The target is 2,3,4,5-tetrahydropyridine-2-carboxylate N-succinyltransferase from Pseudomonadota.

Target sequence: MGIGGVLEPLQANPTIIEDNCFIGARSEVVEGVIVEENSVISMGVYIGQSTKIYNRETGEVTYGRIPAGSVVVSGSLPSACGKYSLYCAVIVKRVDAKTRAKTGINELLRNAE

Starting minibinder sequence: RRLEIFFDKARGTVTARLVSKNPVTLMERTDGDTVYVEFRDKRGRIVAWAILRLRVENGVLMWVLTEAMSRPRQ

This is the structural model for those sequences.
């Protein structure tokens, strides 16, 4: 099959920010992390490839990808022994595109508790 | 549309690209360890922007996205 004109990316794992996202100041979104559409990340949130992403609504922990419509704040999870806590990013809620369009960023983040 | 940030760790460089069905213009400014990028539509409106900073984490150089916004589709 034809092979001419194959473009090799200079790196295989870019940081991707999809449509209608907001990432607050002093946050750090590291190489390879994907922030899916309509997501709102609060100020001062760190998301690297090894950062636990805890979904408060489902209890699931995932990595590397913020699902569409996520409202994300910084947080922590207790260790297995309970004697210390480790940093995580917390999905406090998911909103659909309709809600995202009609709700201001400050309002979405104000209700994160 | 989506904003893609590529880091070339070997060269210490960063490249920003906006994948969009409508044409956009990239405006980029570097100030020390900080890179500012804006993408504007043909009417001059900012449709995406990002601030990228060079960081040292555990002795490793990396570029991190520290602030960004992409506007909703028209």
């Amino acid at each position: 099959m034809g092979i001419g004109g194959v473009l090799e990316p200079l790196q295989a794992n870019p940081t991707i920010i999809e449509d209608n996202c907001f990432i607050g100041a002093r946050s750090e979104v590291v190489e390879g992390v994907i922030v899916e559409e309509n997501s709102v990340i609060s100020m001062g949130v760190y998301i690297g490839q090894s950062t636990k992403i805890y979904n408060r609504e489902t209890g699931e922990v995932t990595y590397g990808r913020i699902p569409a419509g996520s409202v994300v704040v910084s947080g922590s999870l207790p260790s297995a022994c309970g004697k210390y806590s480790l940093y995580c990013a917390v999905i406090v809620k998911r909103v659909d595109a309709k809600t995202r369009a009609k709700t201001g960023i400050n309002e979405l983040l104000r209700n994160a508790e | 549309r989506r904003l893609e940030i590529f880091f070339d760790k070997a060269r210490g460089t960063v490249t920003a690209r906006l994948v969009s069905k409508n044409p956009v213009t990239l405006m980029e400014r570097t100030d020390g360890d900080t890179v500012y990028v804006e993408f504007r539509d043909k009417r001059g409106r900012i449709v995406a922007w990002a601030i990228l900073r060079l960081r040292v984490e555990n002795g490793v150089l990396m570029w991190v996205l520290t602030e960004a916004m992409s506007r909703p589709r028209q």

Every structure and binding outcome here is a prediction drawn from a modeled interface, not a measurement.

## Round 1

Problem: If the starting binder acquires V64H+P72Y, which direction would binding move?

Solution: Downward, the prediction says. Originally, binder V64 rests against E28 on a target strand, and binder loop residue P72 lies against target N20. The variant cannot be placed reliably on the target, so its contacts are unknown. Either larger ring may fit poorly, but their effects cannot be separated. The start remains the running best.

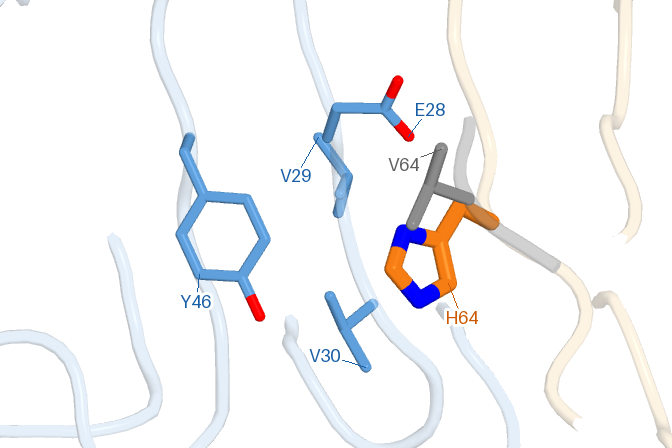
Binder V64H is shown with target E28, V29, V30 and Y46, with the old side chain gray, the new one orange and target residues blue. The close-ups each come from a single predicted structure, whose polar contacts are dashed; only those that persist from model to model count as bonds in the text.

## Round 2

Problem: If you try A68L in the binder, what outcome would you anticipate?

Solution: A large decline in predicted binding. Binder A68 sits in a strand, hydrogen-bonding backbone to backbone with target I23 while nestling against that residue. The leucine variant yields no trustworthy bound arrangement. With the backbones so close, there is probably room for a methyl group but little more. A68 stays.

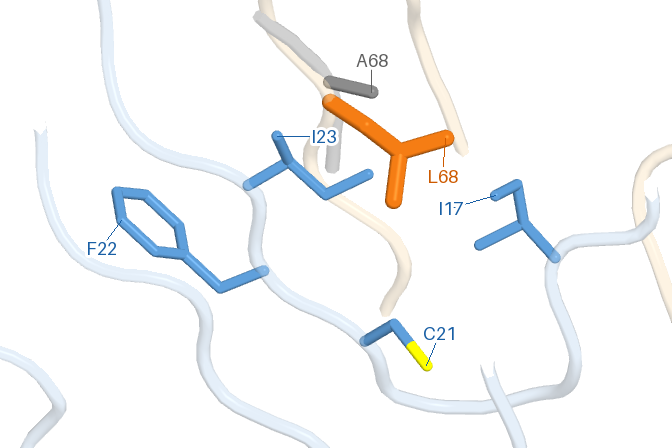
Binder A68L is shown with target I17, C21, F22 and I23.

## Round 3

Problem: Does I5W+R55K weaken the interaction between binder and target?

Solution: Yes, it is predicted to weaken greatly. In the running best, binder I5 touches target T15 and pairs with its backbone, while binder R55 forms a salt bridge with target E28. No dependable complex emerges for the variant. Lysine preserves the charge, which makes bulky tryptophan the likelier cause, though that is only an inference. Neither replacement is kept.

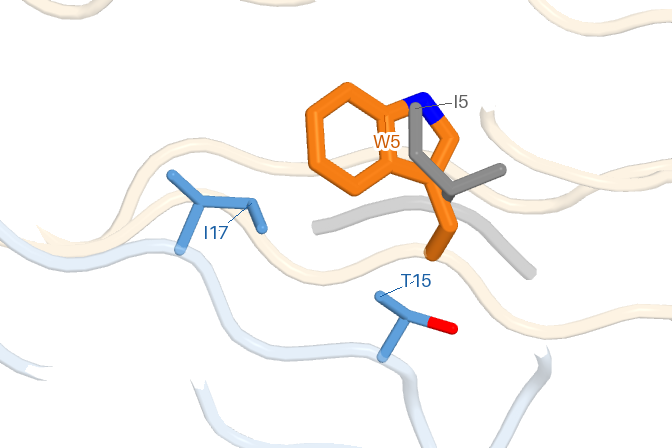
Binder I5W appears beside target T15 and I17.

## Round 4

Problem: Suppose the running best acquires S70V. Which way would binding move?

Solution: Sharply upward, according to the prediction. Binder S70, a strand residue, offers its hydroxyl to the backbone of target E18, N20 and C21. Valine gives up those hydrogen bonds, keeps the main-chain pairing with target N20 and C21, and settles against target I17, E18 and D19.

Nonpolar contact, perhaps helped by valine's preference for strands, seems worth more here than the hydroxyl. The gain comes even though binder R73 loses its salt bridge to target D19 and binder R2 leaves target E18. S70V joins the running best.

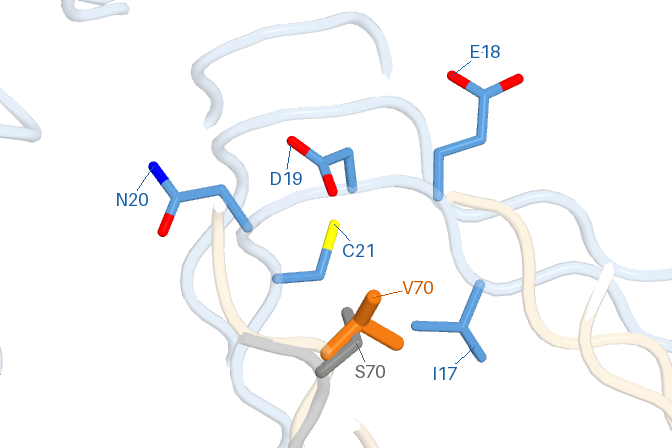
Binder S70V is shown with target I17, E18, D19, N20 and C21.

## Round 5

Problem: What would you anticipate for binding if you try R55S+A68Y?

Solution: A steep predicted decline. Serine at binder position 55 loses the salt bridge to target E28, although binder R53 picks one up. Binder Y68 keeps the backbone bond to target I23 and touches both I23 and I17, but binder V70 loses its packing against target I17, E18 and D19. The ring may be displacing valine, although the two replacements share the result. Both are discarded.

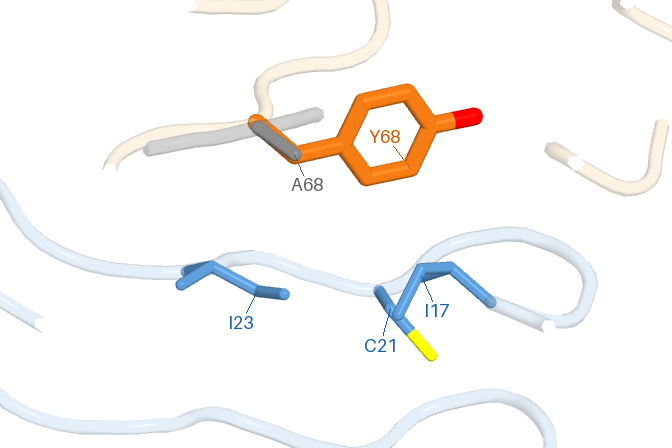
Binder A68Y appears with target I17, C21 and I23.

## Round 6

Problem: Does R1G+A68G weaken the interaction?

Solution: No, the modeled interaction tightens. Binder residue 1, in a loop, holds target D19 through its backbone, which glycine does just as arginine does. Binder G68 retains the backbone bond to target I23 while surrendering alanine's side-chain contact. Elsewhere, the backbone of binder R73 gains a hydrogen bond to target D19, and binder L65 stops packing against target V29.

Removing the methyl may let the strands sit together more comfortably, but neither replacement is tested alone. Both are carried forward with S70V.

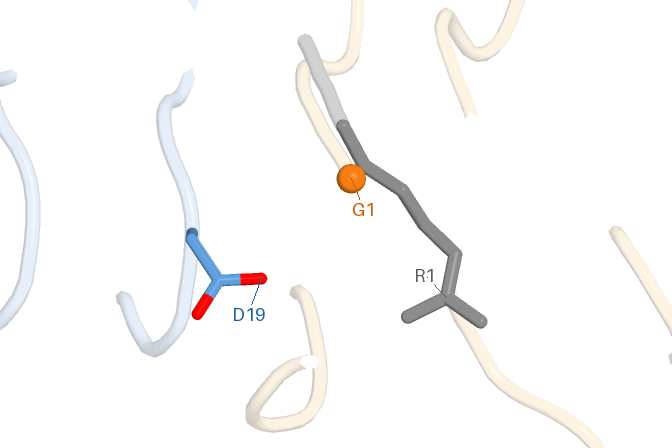
Binder R1G is shown beside target D19.

## Round 7

Problem: If the running best takes on I5M+W63K, which direction would binding move?

Solution: Far downward, by prediction. Binder M5 preserves isoleucine's backbone bond and contact with target T15. Binder W63 only grazes target E31, and K63 has no lasting partner. Binder M62 also loses target V30, while binder L65 regains its packing with target V29. These modest shifts do not explain so large a drop. The running best is unchanged.

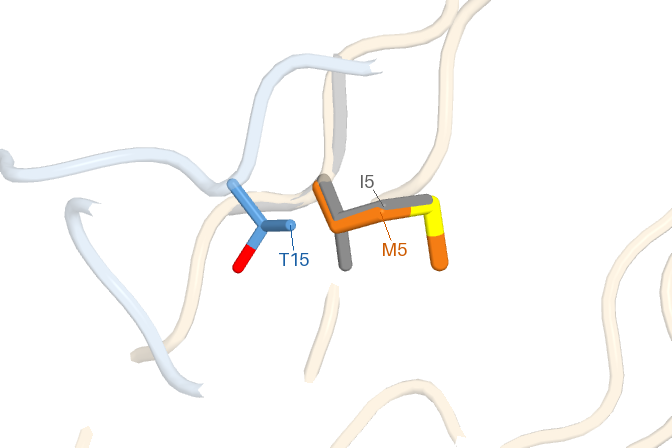
Binder I5M appears next to target T15.

## Round 8

Problem: If you try R55K+V70K, what outcome would you expect?

Solution: A large decline in computed binding. Binder K55 maintains the salt bridge to target E28. Binder K70 keeps its backbone pairing and adds a salt bridge to target D19, but loses valine's contact with target I17. Binder V64 and M69 also part from target V30 and F22, respectively. The extra charge pair apparently cannot repay the lost hydrophobic contact, and neither lysine is retained.

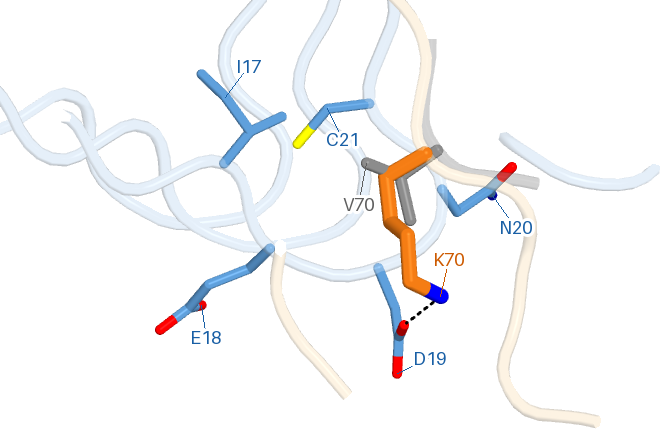
Binder V70K is drawn with target I17, E18, D19, N20 and C21.

## Round 9

Problem: Does F6R+V70S loosen the binder's hold on the target?

Solution: Yes, the predicted hold is much weaker. Binder R6 lies against target P14, as phenylalanine does. Binder S70 recovers its hydrogen bonds to the target backbone but forfeits valine's packing against target I17, E18 and D19. Because this reverses round 4, serine plausibly explains much of the loss, although F6R may contribute. The pair is dropped.

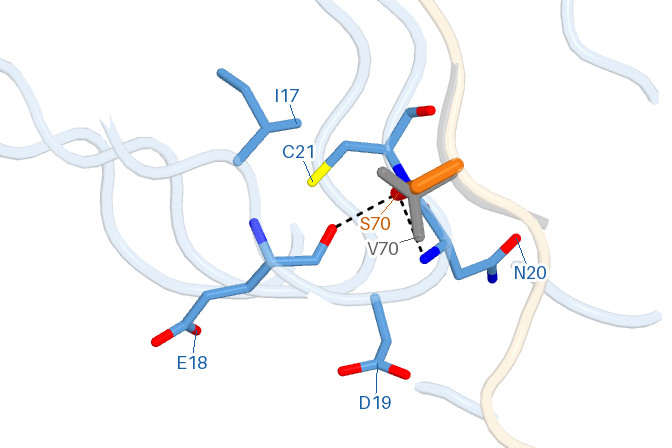
Binder V70S is shown among target I17, E18, D19, N20 and C21.

## Round 10

Problem: Imagine the running best with V70I. Where would binding go?

Solution: Downward, in the prediction. Binder I70 still pairs with the backbone of target N20 and C21 and touches target I17 and E18. It loses target D19, however, and binder M62 loses target V30. Isoleucine is just one carbon larger than valine, which suggests that this site selects for size as well as hydrophobicity. V70 stays.

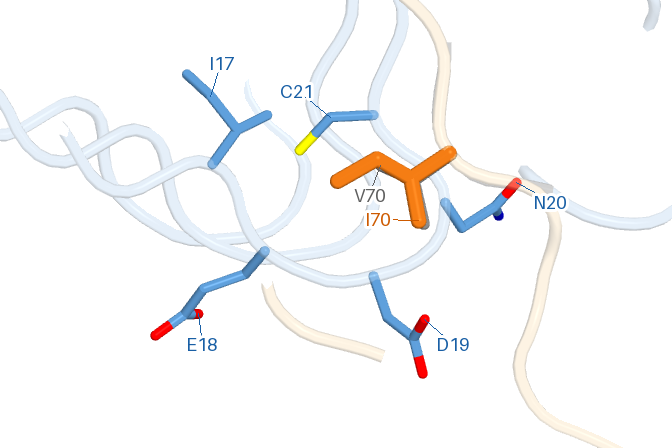
Binder V70I appears with target I17, E18, D19, N20 and C21.

## Round 11

Problem: What outcome would you anticipate from M62G+G68F?

Solution: A severe predicted decline. In the running best, binder M62 leans on target V30 and binder G68 bonds to the backbone of target I23. The variant's placement is too uncertain to assign contacts. Crowding by phenylalanine would agree with the leucine and tyrosine results at position 68, though removing methionine may also cost something. Neither is adopted.

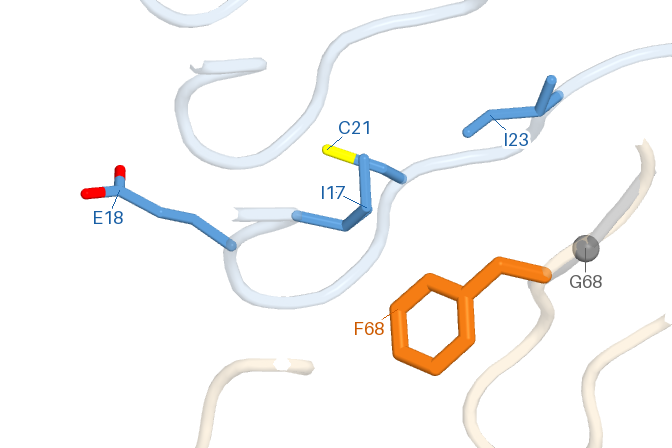
Binder G68F is shown with target I17, E18, C21 and I23.

## Round 12

Problem: Does E67L weaken the interaction between the two proteins?

Solution: Yes, it is expected to weaken. Binder E67, in a strand, touches A25 in a target loop. Leucine touches both A25 and G24 of the target, and binder T66 adds a hydrogen bond to the backbone of target S27. The contacts leave the decline unexplained, a reminder that touching more residues need not improve a design. E67 remains.

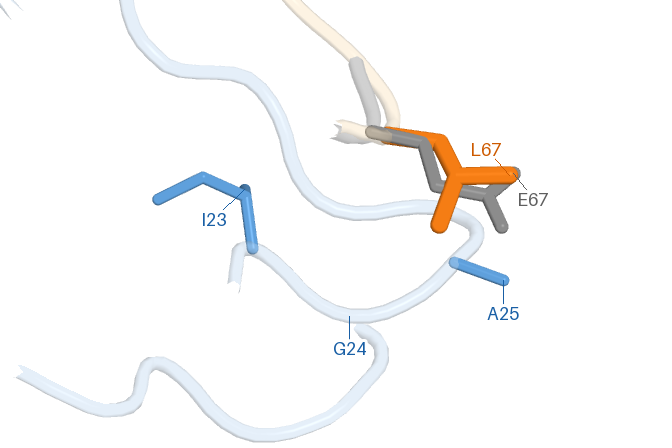
Binder E67L is drawn beside target I23, G24 and A25.

## Round 13

Problem: If the running best acquires F7N+R73S, which direction would binding move?

Solution: Upward, as computed. Binder F7 rests on target E31, whereas N7 only brushes target Q11 and E31. In the binder's terminal loop, S73 gives up arginine's salt bridge to target E37, keeps the backbone bond to target D19 and adds a side-chain hydrogen bond there.

Binder E57 now meets target V30 and hydrogen-bonds to target Y46, despite approaching the like charge of target E28. Meanwhile, binder M62 leaves target V30, and binder T66 loses its backbone bond to target R26. The new contacts may outweigh these losses, but neither replacement can be credited alone. Both enter the running best.

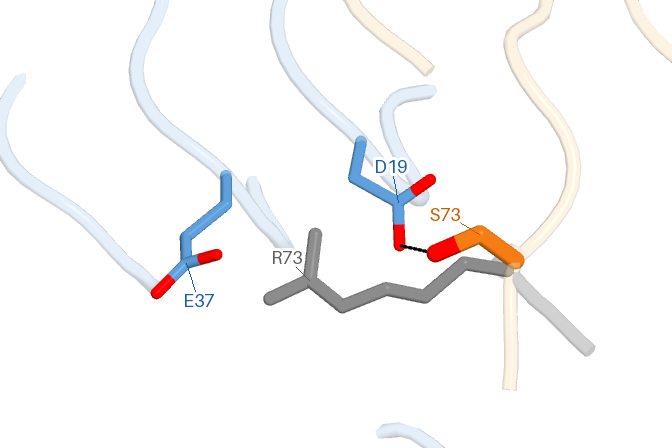
Binder R73S is shown with target D19 and E37.

## Round 14

Problem: If you try A10K+M62Q, what would you anticipate for binding?

Solution: Essentially no predicted change. Binder loop position 10 has no persistent target contact as alanine or lysine. Binder M62 now lies against target E31, and glutamine does likewise. A similarly long, flexible side chain seems adequate beside this polar partner. The running best stands.

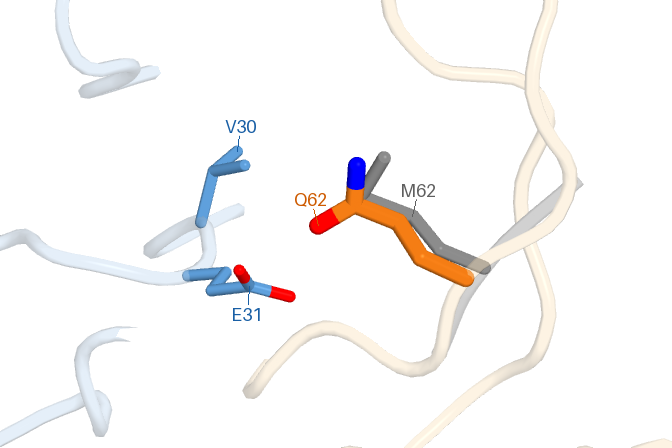
Binder M62Q appears beside target V30 and E31.

## Round 15

Problem: Does L65M+E67N weaken the interaction?

Solution: No, the modeled interaction is essentially unaffected. Binder M65 keeps leucine's contacts with target I17 and I23 and its backbone bond to target V29, but loses the side-chain contact with V29. Binder N67 still touches target A25 and adds a hydrogen bond to the backbone of target I23, while binder T66 pairs again with target R26. Gains and losses may cancel. Neither replacement is carried forward.

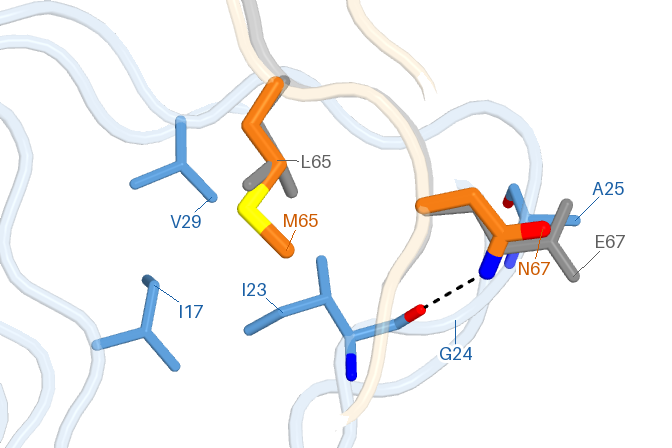
Binder L65M+E67N is shown with target I17, I23, G24, A25 and V29.

## Round 16

Problem: Suppose the running best acquires D8H. Which way would binding move?

Solution: Probably nowhere, as the prediction stays flat. Binder position 8 lies in a strand but makes no sustained target contact as aspartate or histidine, which likely explains why removing its negative charge matters little. D8 stays.

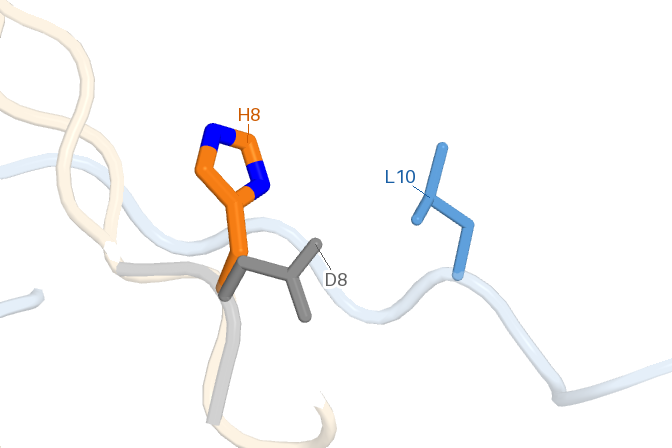
Binder D8H is drawn with target L10.

## The overall best

The best variant carries R1G+F7N+A68G+S70V+R73S. It has a confidently modeled interface and is predicted to bind far better than the start.

Its sequence: GRLEIFNDKARGTVTARLVSKNPVTLMERTDGDTVYVEFRDKRGRIVAWAILRLRVENGVLMWVLTEGMVRPSQ

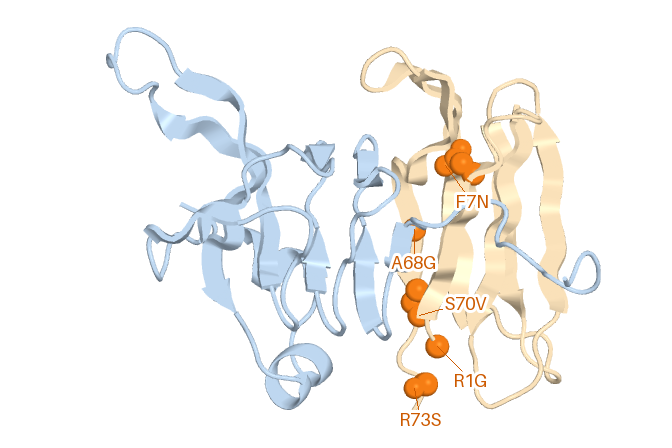
The whole final complex is shown with the target pale blue, the binder pale orange and side chains that differ from the start as orange spheres.

## What this target wants

The predictions favor a binder that pairs its strands with the target's backbone. Binder L3 and I5 pair with target I17 and T15, while binder L65, T66, G68 and V70 run along target V29, S27, I23, C21 and N20. Nonpolar side chains accompany this pairing, notably binder L65 against target I17, I23 and V29, and binder M69 against target F22.

The clearest preferences are for compact, hydrophobic valine at binder position 70 and very little bulk at 68, where the best design has glycine. Around them, that design uses positive binder residues K9 and R55 opposite target E31 and E28, and hydrogen bonds from binder G1 and S73 to target D19, although their individual contributions are not isolated.

The predictions argue against large side chains at binder position 68, serine, isoleucine or probably lysine at 70, and leucine at 67. Keeping I5 is prudent, though its alternatives appear only in paired replacements. Binder positions 8, 10 and 62 appear to tolerate histidine, lysine and glutamine, respectively, without any predicted gain.